# Side-chain changes in a nanobody against a PPOX class oxidoreductase

The target is a PPOX class F420-dependent oxidoreductase from Actinomycetes.

Target sequence: MRSRERFVAEPCAILGSIDHVSGGPHQVPVTFVVLERDGADHLYVPLDHKPKTSPNLKRFRNIRAHPTVSLLVNHYDPDWNHLWWAKADGSAVVTEADELPADLAEAFAAKYSQYVQLTPAGVVIDVTVTRWSGWSFTEL

Starting nanobody, numbered sequentially along the chain: QVQLQESGGGLVQPGGSLRLSCAASGTTVRYYLMGWYRQAPGKERELVASIIGNGNTNYAESVEGRFTISRDNVKNTLYLQMNSLKPEDTAMYYCRDIDRNSWGQGTQVTVSS

Computed backbone of the complex, before any changes:
């Protein structure tokens, strides 16, 4: 699964959700980890990879109203033989707890040094990935 | 099924160096979030270093500047170069595929004069 491999290797993705007011697209950059759980890929987006820490952010309201999400990573290079993108499509829930589960907190801290000292709060977007897809210029 | 096998541990004097290796199968060190952890006697297991597919690395503050995580994508092997070793680095060291939550068996590193 080349698209999954390219996706998980990246530090930042664009999260697409359905705007809960307009019904149109909403997109924000996010940090994430992908963990295999119960035979499925779960993509976790933490509450805050930026200094704003509100659980009422638009992305959370969107997902609570409409669980369908898409996440995109891409690679641009002036040598177009190296172009690619990868996408995860899935269904998301917002989970809220006092603290993150220990394994999830460890995964975030392993992927992002900033999360070692600033452990994310117990609010996460949990995406069950239903489809990996992608494209590359010269190769699949 | 992920299998991880560590090697390269041993006894070393303070200030010495060791290189740990982790041979992997059933996963691809090139793409997945891989890490080295350690557990000293009476302590909880802690992350030492990690690397993700794009090459970004992270280190525990206690080892930064002394330890280097790396990989050989052809051999599908993860490494930990440990320089300027101190007695407090004494621990069992574990390789982990964090995405798949799979652990190796561990290799002992003992730093003593």
């Amino acid at each position: 699964m080349r698209s999954r491999e390219r996706f998980v290797a990246e530090p930042c993705a664009i999260l697409g959700s359905i705007d809960h007011v307009s019904g149109g697209p909403h997109q924000v950059p996010v940090t994430f980890v992908v963990l295999e759980r119960d035979g499925a890929d779960h993509l976790y987006v933490p509450l805050d990879h930026k200094p704003k820490t509100s659980p009422n952010l638009k992305r959370f309201r969107n997902i609570r109203a409409h669980p369908t999400v898409s996440l995109l990573v891409n690679h641009y290079d002036p040598d177009w033989n190296h172009l690619w993108w990868a996408k995860a499509d899935g269904s998301a829930v917002v989970t809220e707890a006092d603290e993150l589960p220990a394994d999830l907190a460890e995964a975030f801290a392993a992927k992002y040094s900033q999360y070692v000292q600033l452990t994310p709060a117990g609010v996460v977007i949990d995406v069950t990935v239903t489809r990996w897809s992608g494209w590359s210029f010269t190769e699949l | 099924q992920v299998q991880l096998q560590e090697s390269g541990g041993g006894l070393v004097q303070p200030g010495g160096s060791l290189r740990l290796s982790c041979a992997a199968s059933g996963t691809t060190v090139r793409y997945y979030l891989m890490g080295w952890y350690r557990q000293a006697p009476g302590k909880e297991r802690e992350l030492v270093a990690s690397i993700i597919g794009n090459g970004n690395t992270n280190y525990a503050e206690s080892v930064e500047g002394r330890f280097t995580i790396s990989r050989d994508n052809v051999k599908n092997t993860l490494y930990l170069q440990m320089n300027s070793l101190k007695p407090e680095d004494t621990a069992m060291y574990y390789c982990r595929d964090i995405d798949r939550n799979s652990w190796g068996q561990g290799t002992q590193v003992t730093v003593s004069s």

All structures and binding effects described here come from computation, not from measurement.

Round 1. With T28N in CDR1 and N54G in CDR2, the predicted interaction is essentially undisturbed. The binder's Thr28 only grazes the target's Glu5, whereas asparagine rests against it. Gly54 gives up the backbone hydrogen bond that Asn54 makes with the target's Ala9. The effects may be small or may cancel. The starting design remains the reference, the best design so far.

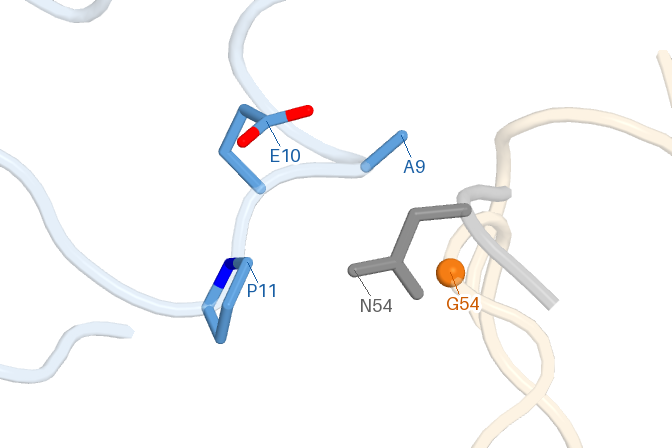
N54G beside the target's Ala9, Glu10 and Pro11, with the old side chain in gray, the new in orange and target residues in blue. Each close-up shows one of several predicted models, with close polar atoms joined by dashes; the description keeps to bonds found in a majority of the models.

Round 2. It seems that L33P, in CDR1, is highly unfavorable to predicted binding. The binder's Leu33 lies against Ala110 and Lys111 on a target helix, but the proline variant cannot be placed reliably on the target. Proline has less reach and constrains the backbone, and either could be responsible. The change is dropped.

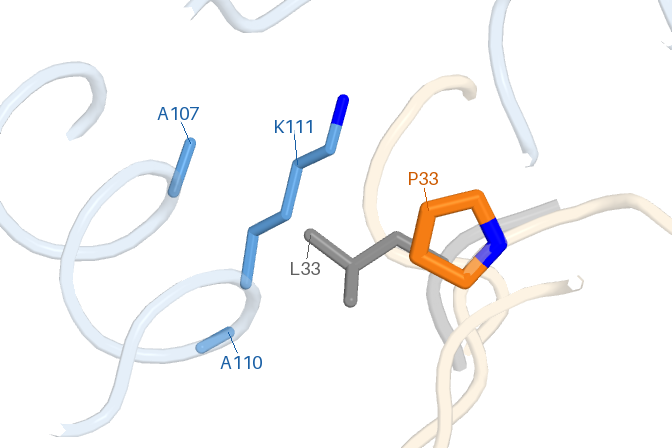
L33P with the target's Ala107, Ala110 and Lys111.

Round 3. After L33T, the binder is predicted to bind far more loosely. Again no convincing bound arrangement emerges. Threonine is short, partly polar and branched near the backbone, so it probably cannot reproduce leucine's fit against the target's Ala110 and Lys111. Leu33 stays.

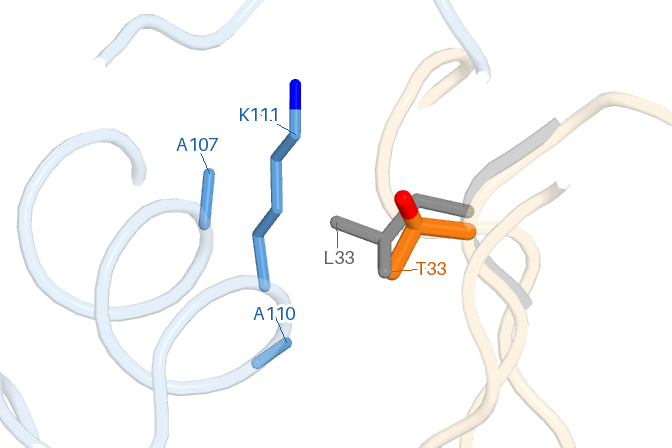
L33T with the target's Ala107, Ala110 and Lys111.

Round 4. D99N, in CDR3, is expected to strengthen the complex greatly. Both residues form a backbone-to-backbone hydrogen bond with Glu36 on a target strand, but asparagine also bonds to the backbone of the target's Val34. Its amide can donate a hydrogen bond where aspartate cannot, and it removes a negative charge near Glu36, which together plausibly explain the gain. In CDR1, Thr28 now bonds to the target's Glu5, and Tyr31 reaches Arg6 and Ala9. This variant becomes the reference.

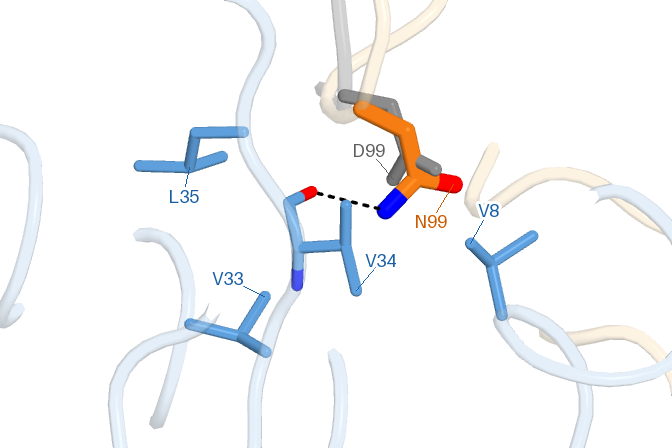
D99N with the target's Val8, Val33, Val34 and Leu35.

Round 5. The model suggests that G53I and N58L, both in CDR2, leave affinity lower than before. Ile53 presses on the target's Ala9, which glycine hardly reaches. Leu58 meets the target's Ala110, Ser113 and Val116, but cannot make Asn58's hydrogen bonds to the backbone of Ala109 and Ala110. The added nonpolar contact may not repay that loss, though either change could be at fault. Neither is kept.

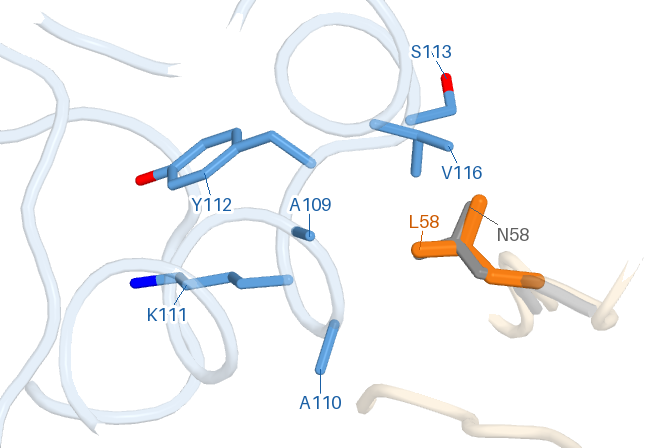
N58L with the target's Ala109, Ala110, Ser113 and Val116.

Round 6. For S50L, in CDR2, the prediction is strongly unfavorable. The binder's Ser50 sits against the target's Ala110 and hydrogen-bonds to its backbone. Leucine keeps the touch but loses the bond. The binder's Leu47 also parts from Ala110, and Asn58 from Ala109 and Ser113, suggesting that the larger side chain pushes this face away from the helix. Ser50 stays.

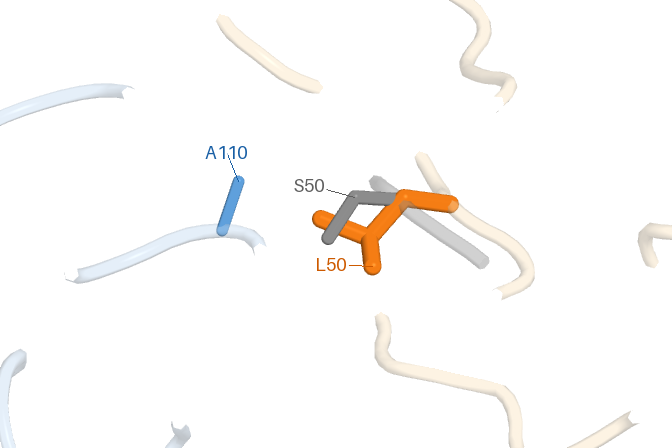
S50L with the target's Ala110.

Round 7. With Y32F, in CDR1, the modelled interaction is about as strong as before. Phenylalanine loses tyrosine's hydrogen bond to the target's Arg4, but lies against Arg4, Glu5 and Val8. The ring therefore seems to matter more than its hydroxyl. The reference retains Tyr32.

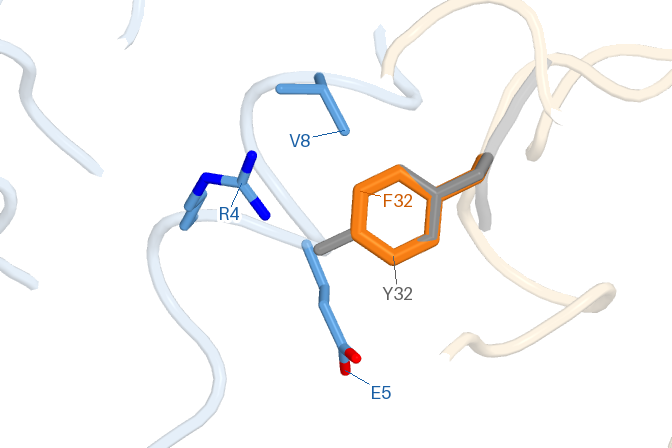
Y32F with the target's Arg4, Glu5 and Val8.

Round 8. Placed in the reference, Y31W in CDR1 and N101T in CDR3 appear favorable to predicted binding. Trp31 keeps tyrosine's contacts with the target's Glu5 and Arg6, though not Ala9. Asn101 has no lasting contact, whereas Thr101 leans on the target's Leu35 and bonds to the backbone of Glu36, a setting that suits its methyl and hydroxyl groups. The binder's Arg100 also settles against Glu36, while hydrogen bonds from its Tyr37 to Glu106 and its Asn58 to Ala109 disappear. The credit cannot be divided between the changes, and both enter the reference.

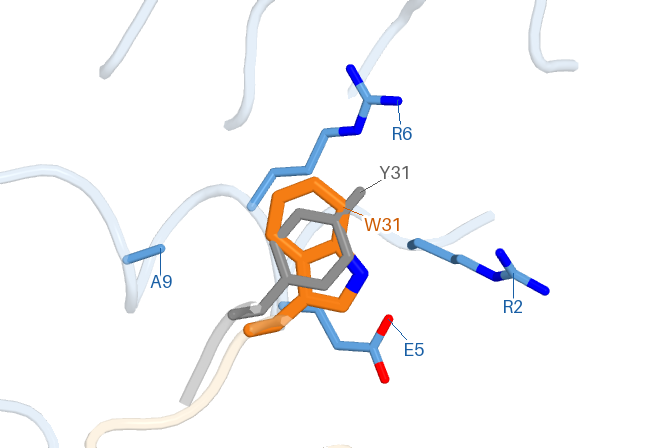
Y31W with the target's Arg2, Glu5, Arg6 and Ala9.

Round 9. After I98K and N99L, both in CDR3, binding is predicted to be much looser. No dependable pose is found, so the explanation rests on the reference. There, Ile98 contacts the target's Ala107, a nonpolar partner poorly suited to lysine's charge. Asn99 touches the target's Val8 and bonds to the Val34 backbone, a bond that leucine's side chain cannot make. Either change could do the damage, and both are discarded.

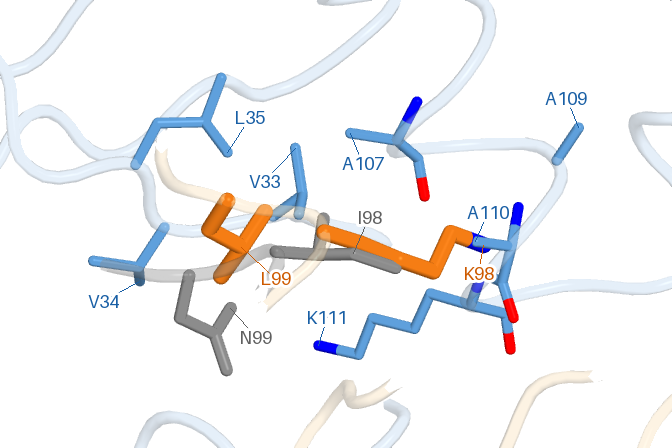
I98K and N99L laid onto the reference pose, with the target's Val33, Val34, Leu35, Ala107 and Ala110.

Round 10. N58W is expected to weaken the complex severely. Tryptophan covers the target's Ser113 and Val116 but loses asparagine's hydrogen bond to the Ala110 backbone. The binder's Tyr37 regains its bond to Glu106, yet Thr101 lets go of Leu35 and Glu36, hinting that the whole nanobody shifts. As with leucine here, a nonpolar surface seems a poor trade for backbone bonding. Asn58 stays.

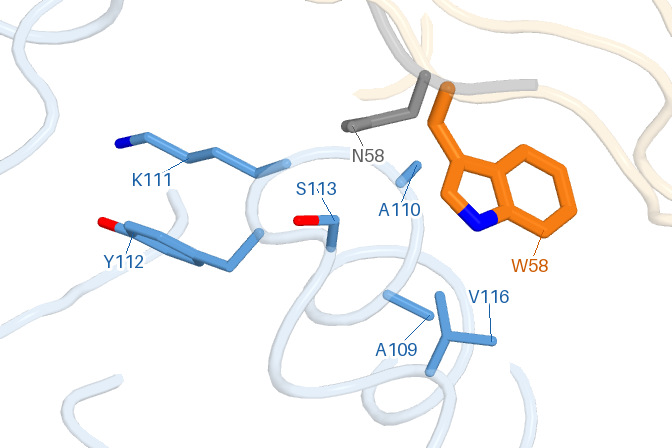
N58W with the target's Ala110, Ser113 and Val116.

Round 11. The model suggests that N54F in CDR2 and R96K in CDR3 leave affinity far lower. Phe54 spreads over the target's Ala9, Glu10, Pro11 and Lys111, much more than asparagine reaches. Lys96, however, loses Arg96's salt bridge to the target's Glu106, perhaps because lysine is shorter and lacks arginine's broad bonding group. The binder's Thr101 detaches too, and new hydrogen bonds from its Tyr37 and Asn56 do not compensate. The broken salt bridge is a plausible cause but is not tested alone. Both changes are dropped.

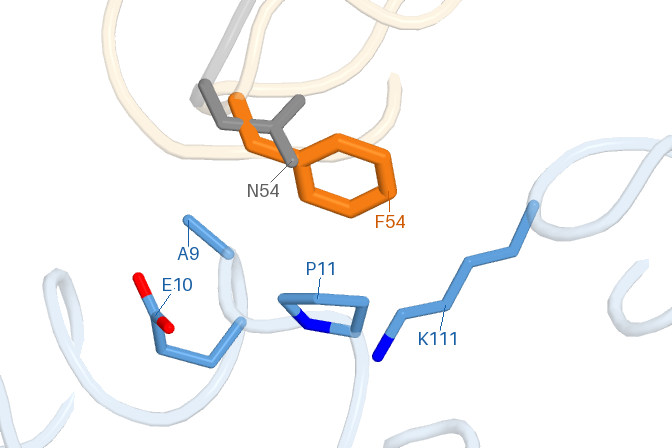
N54F with the target's Ala9, Glu10, Pro11 and Lys111.

Round 12. The computed effect of W31E on binding is unfavorable. Glutamate still touches the target's Glu5 but loses tryptophan's contact with Arg6, and the binder's Thr28 now touches Glu5 without bonding to it. Removing a broad ring and putting a negative charge beside Glu5 probably both cost something. Trp31 stays.

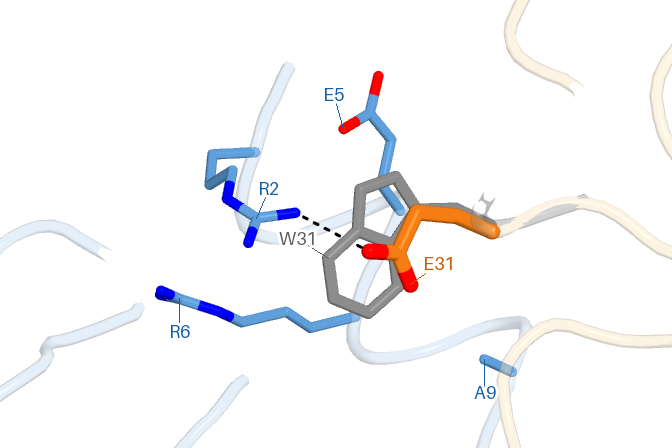
W31E with the target's Arg2, Glu5, Arg6 and Ala9.

Round 13. With L33D and T101Y, the predicted interaction is badly undermined. Asp33 only brushes the target's Val8 and Lys111, abandoning leucine's close fit on the helix. Tyr101 keeps the target's Leu35 but swaps the Glu36 backbone bond for one to Asp103. The binder's Asn54 and Asn58 gain bonds to the target backbone, while Thr28, Ile52 and Arg100 lose contacts. Earlier rounds make position 33 the likelier cause, although Tyr101 may contribute. Neither change is kept.

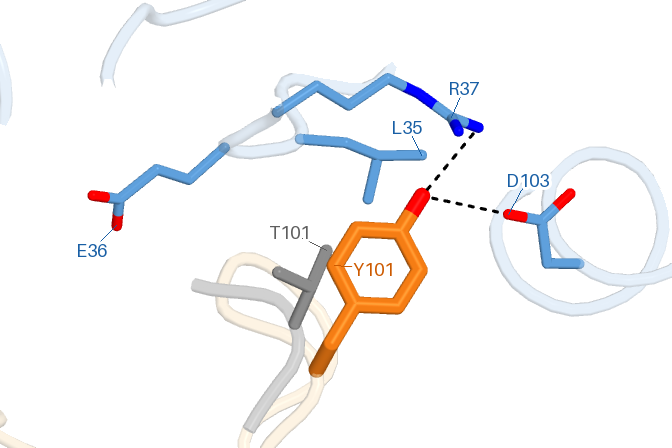
T101Y with the target's Leu35, Glu36, Arg37 and Asp103.

Round 14. L33F appears highly unfavorable to modelled binding. Although phenylalanine is hydrophobic like leucine, the variant finds no trustworthy position on the target. Together with proline, threonine and aspartate, it suggests that the site beside the target's Ala110 and Lys111 needs leucine's particular size and shape. Leu33 stays.

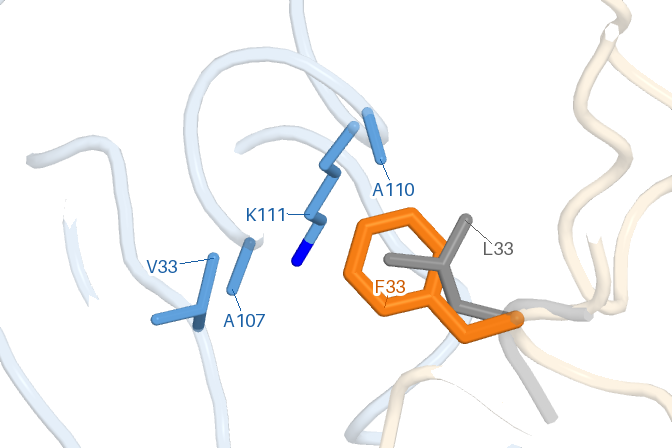
L33F with the target's Val33, Ala107, Ala110 and Lys111.

Round 15. After I52L, in CDR2, the binder is predicted to bind more tightly. Leucine keeps isoleucine's contacts with the target's Ala9 and Lys111 and adds Pro11. The binder's Asn54 recovers its backbone bond with Ala9, and Asn58 bonds to the Lys111 backbone. Moving the branch one carbon outward apparently lets the loop sit more snugly without adding bulk. The change is kept.

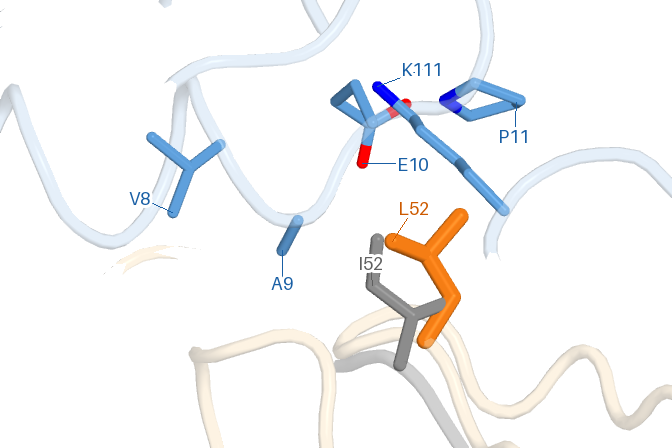
I52L with the target's Val8, Ala9, Pro11 and Lys111.

This last variant is the best overall. It carries Y31W, I52L, D99N and N101T, has a confidently modelled interface, and is predicted to bind far better than the starting design.

Final sequence: QVQLQESGGGLVQPGGSLRLSCAASGTTVRWYLMGWYRQAPGKERELVASILGNGNTNYAESVEGRFTISRDNVKNTLYLQMNSLKPEDTAMYYCRDINRTSWGQGTQVTVSS

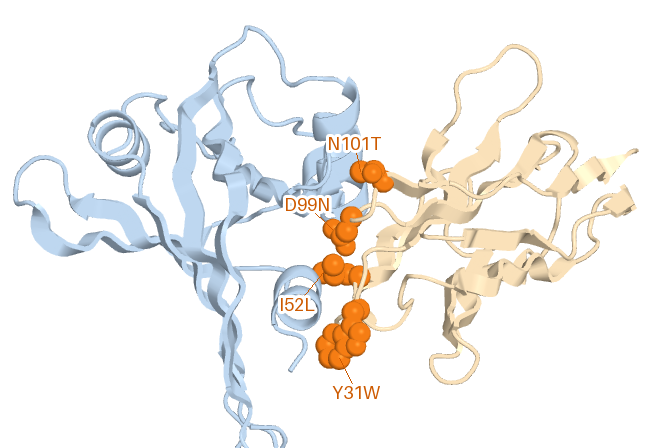
The whole final complex, with the target in pale blue, the binder in pale orange and side chains that differ from the start as orange spheres.

The predictions favor a close fit and hydrogen bonds to the target's backbone. Around the target's Ala110, they favor leucine at binder position 33, a small polar serine at 50 and asparagine at 58. Arg96 and Ile98 meet Glu106 and Ala107 on the same helix, though neither is varied alone. Along the target's Val34 to Glu36 strand, the preference is for neutral Asn99, alongside Arg100's salt bridge to Glu36 and Thr101's backbone bond. The target's Arg4 to Val8 helix suits aromatic rings at binder positions 31 and 32, and its Ala9, Pro11 and Lys111 suit leucine at 52.

The predictions argue against replacing the binder's Leu33, putting acidic side chains at 31 or 99 near the target's glutamates, and trading backbone hydrogen bonds at 50 or 58 for hydrophobic bulk.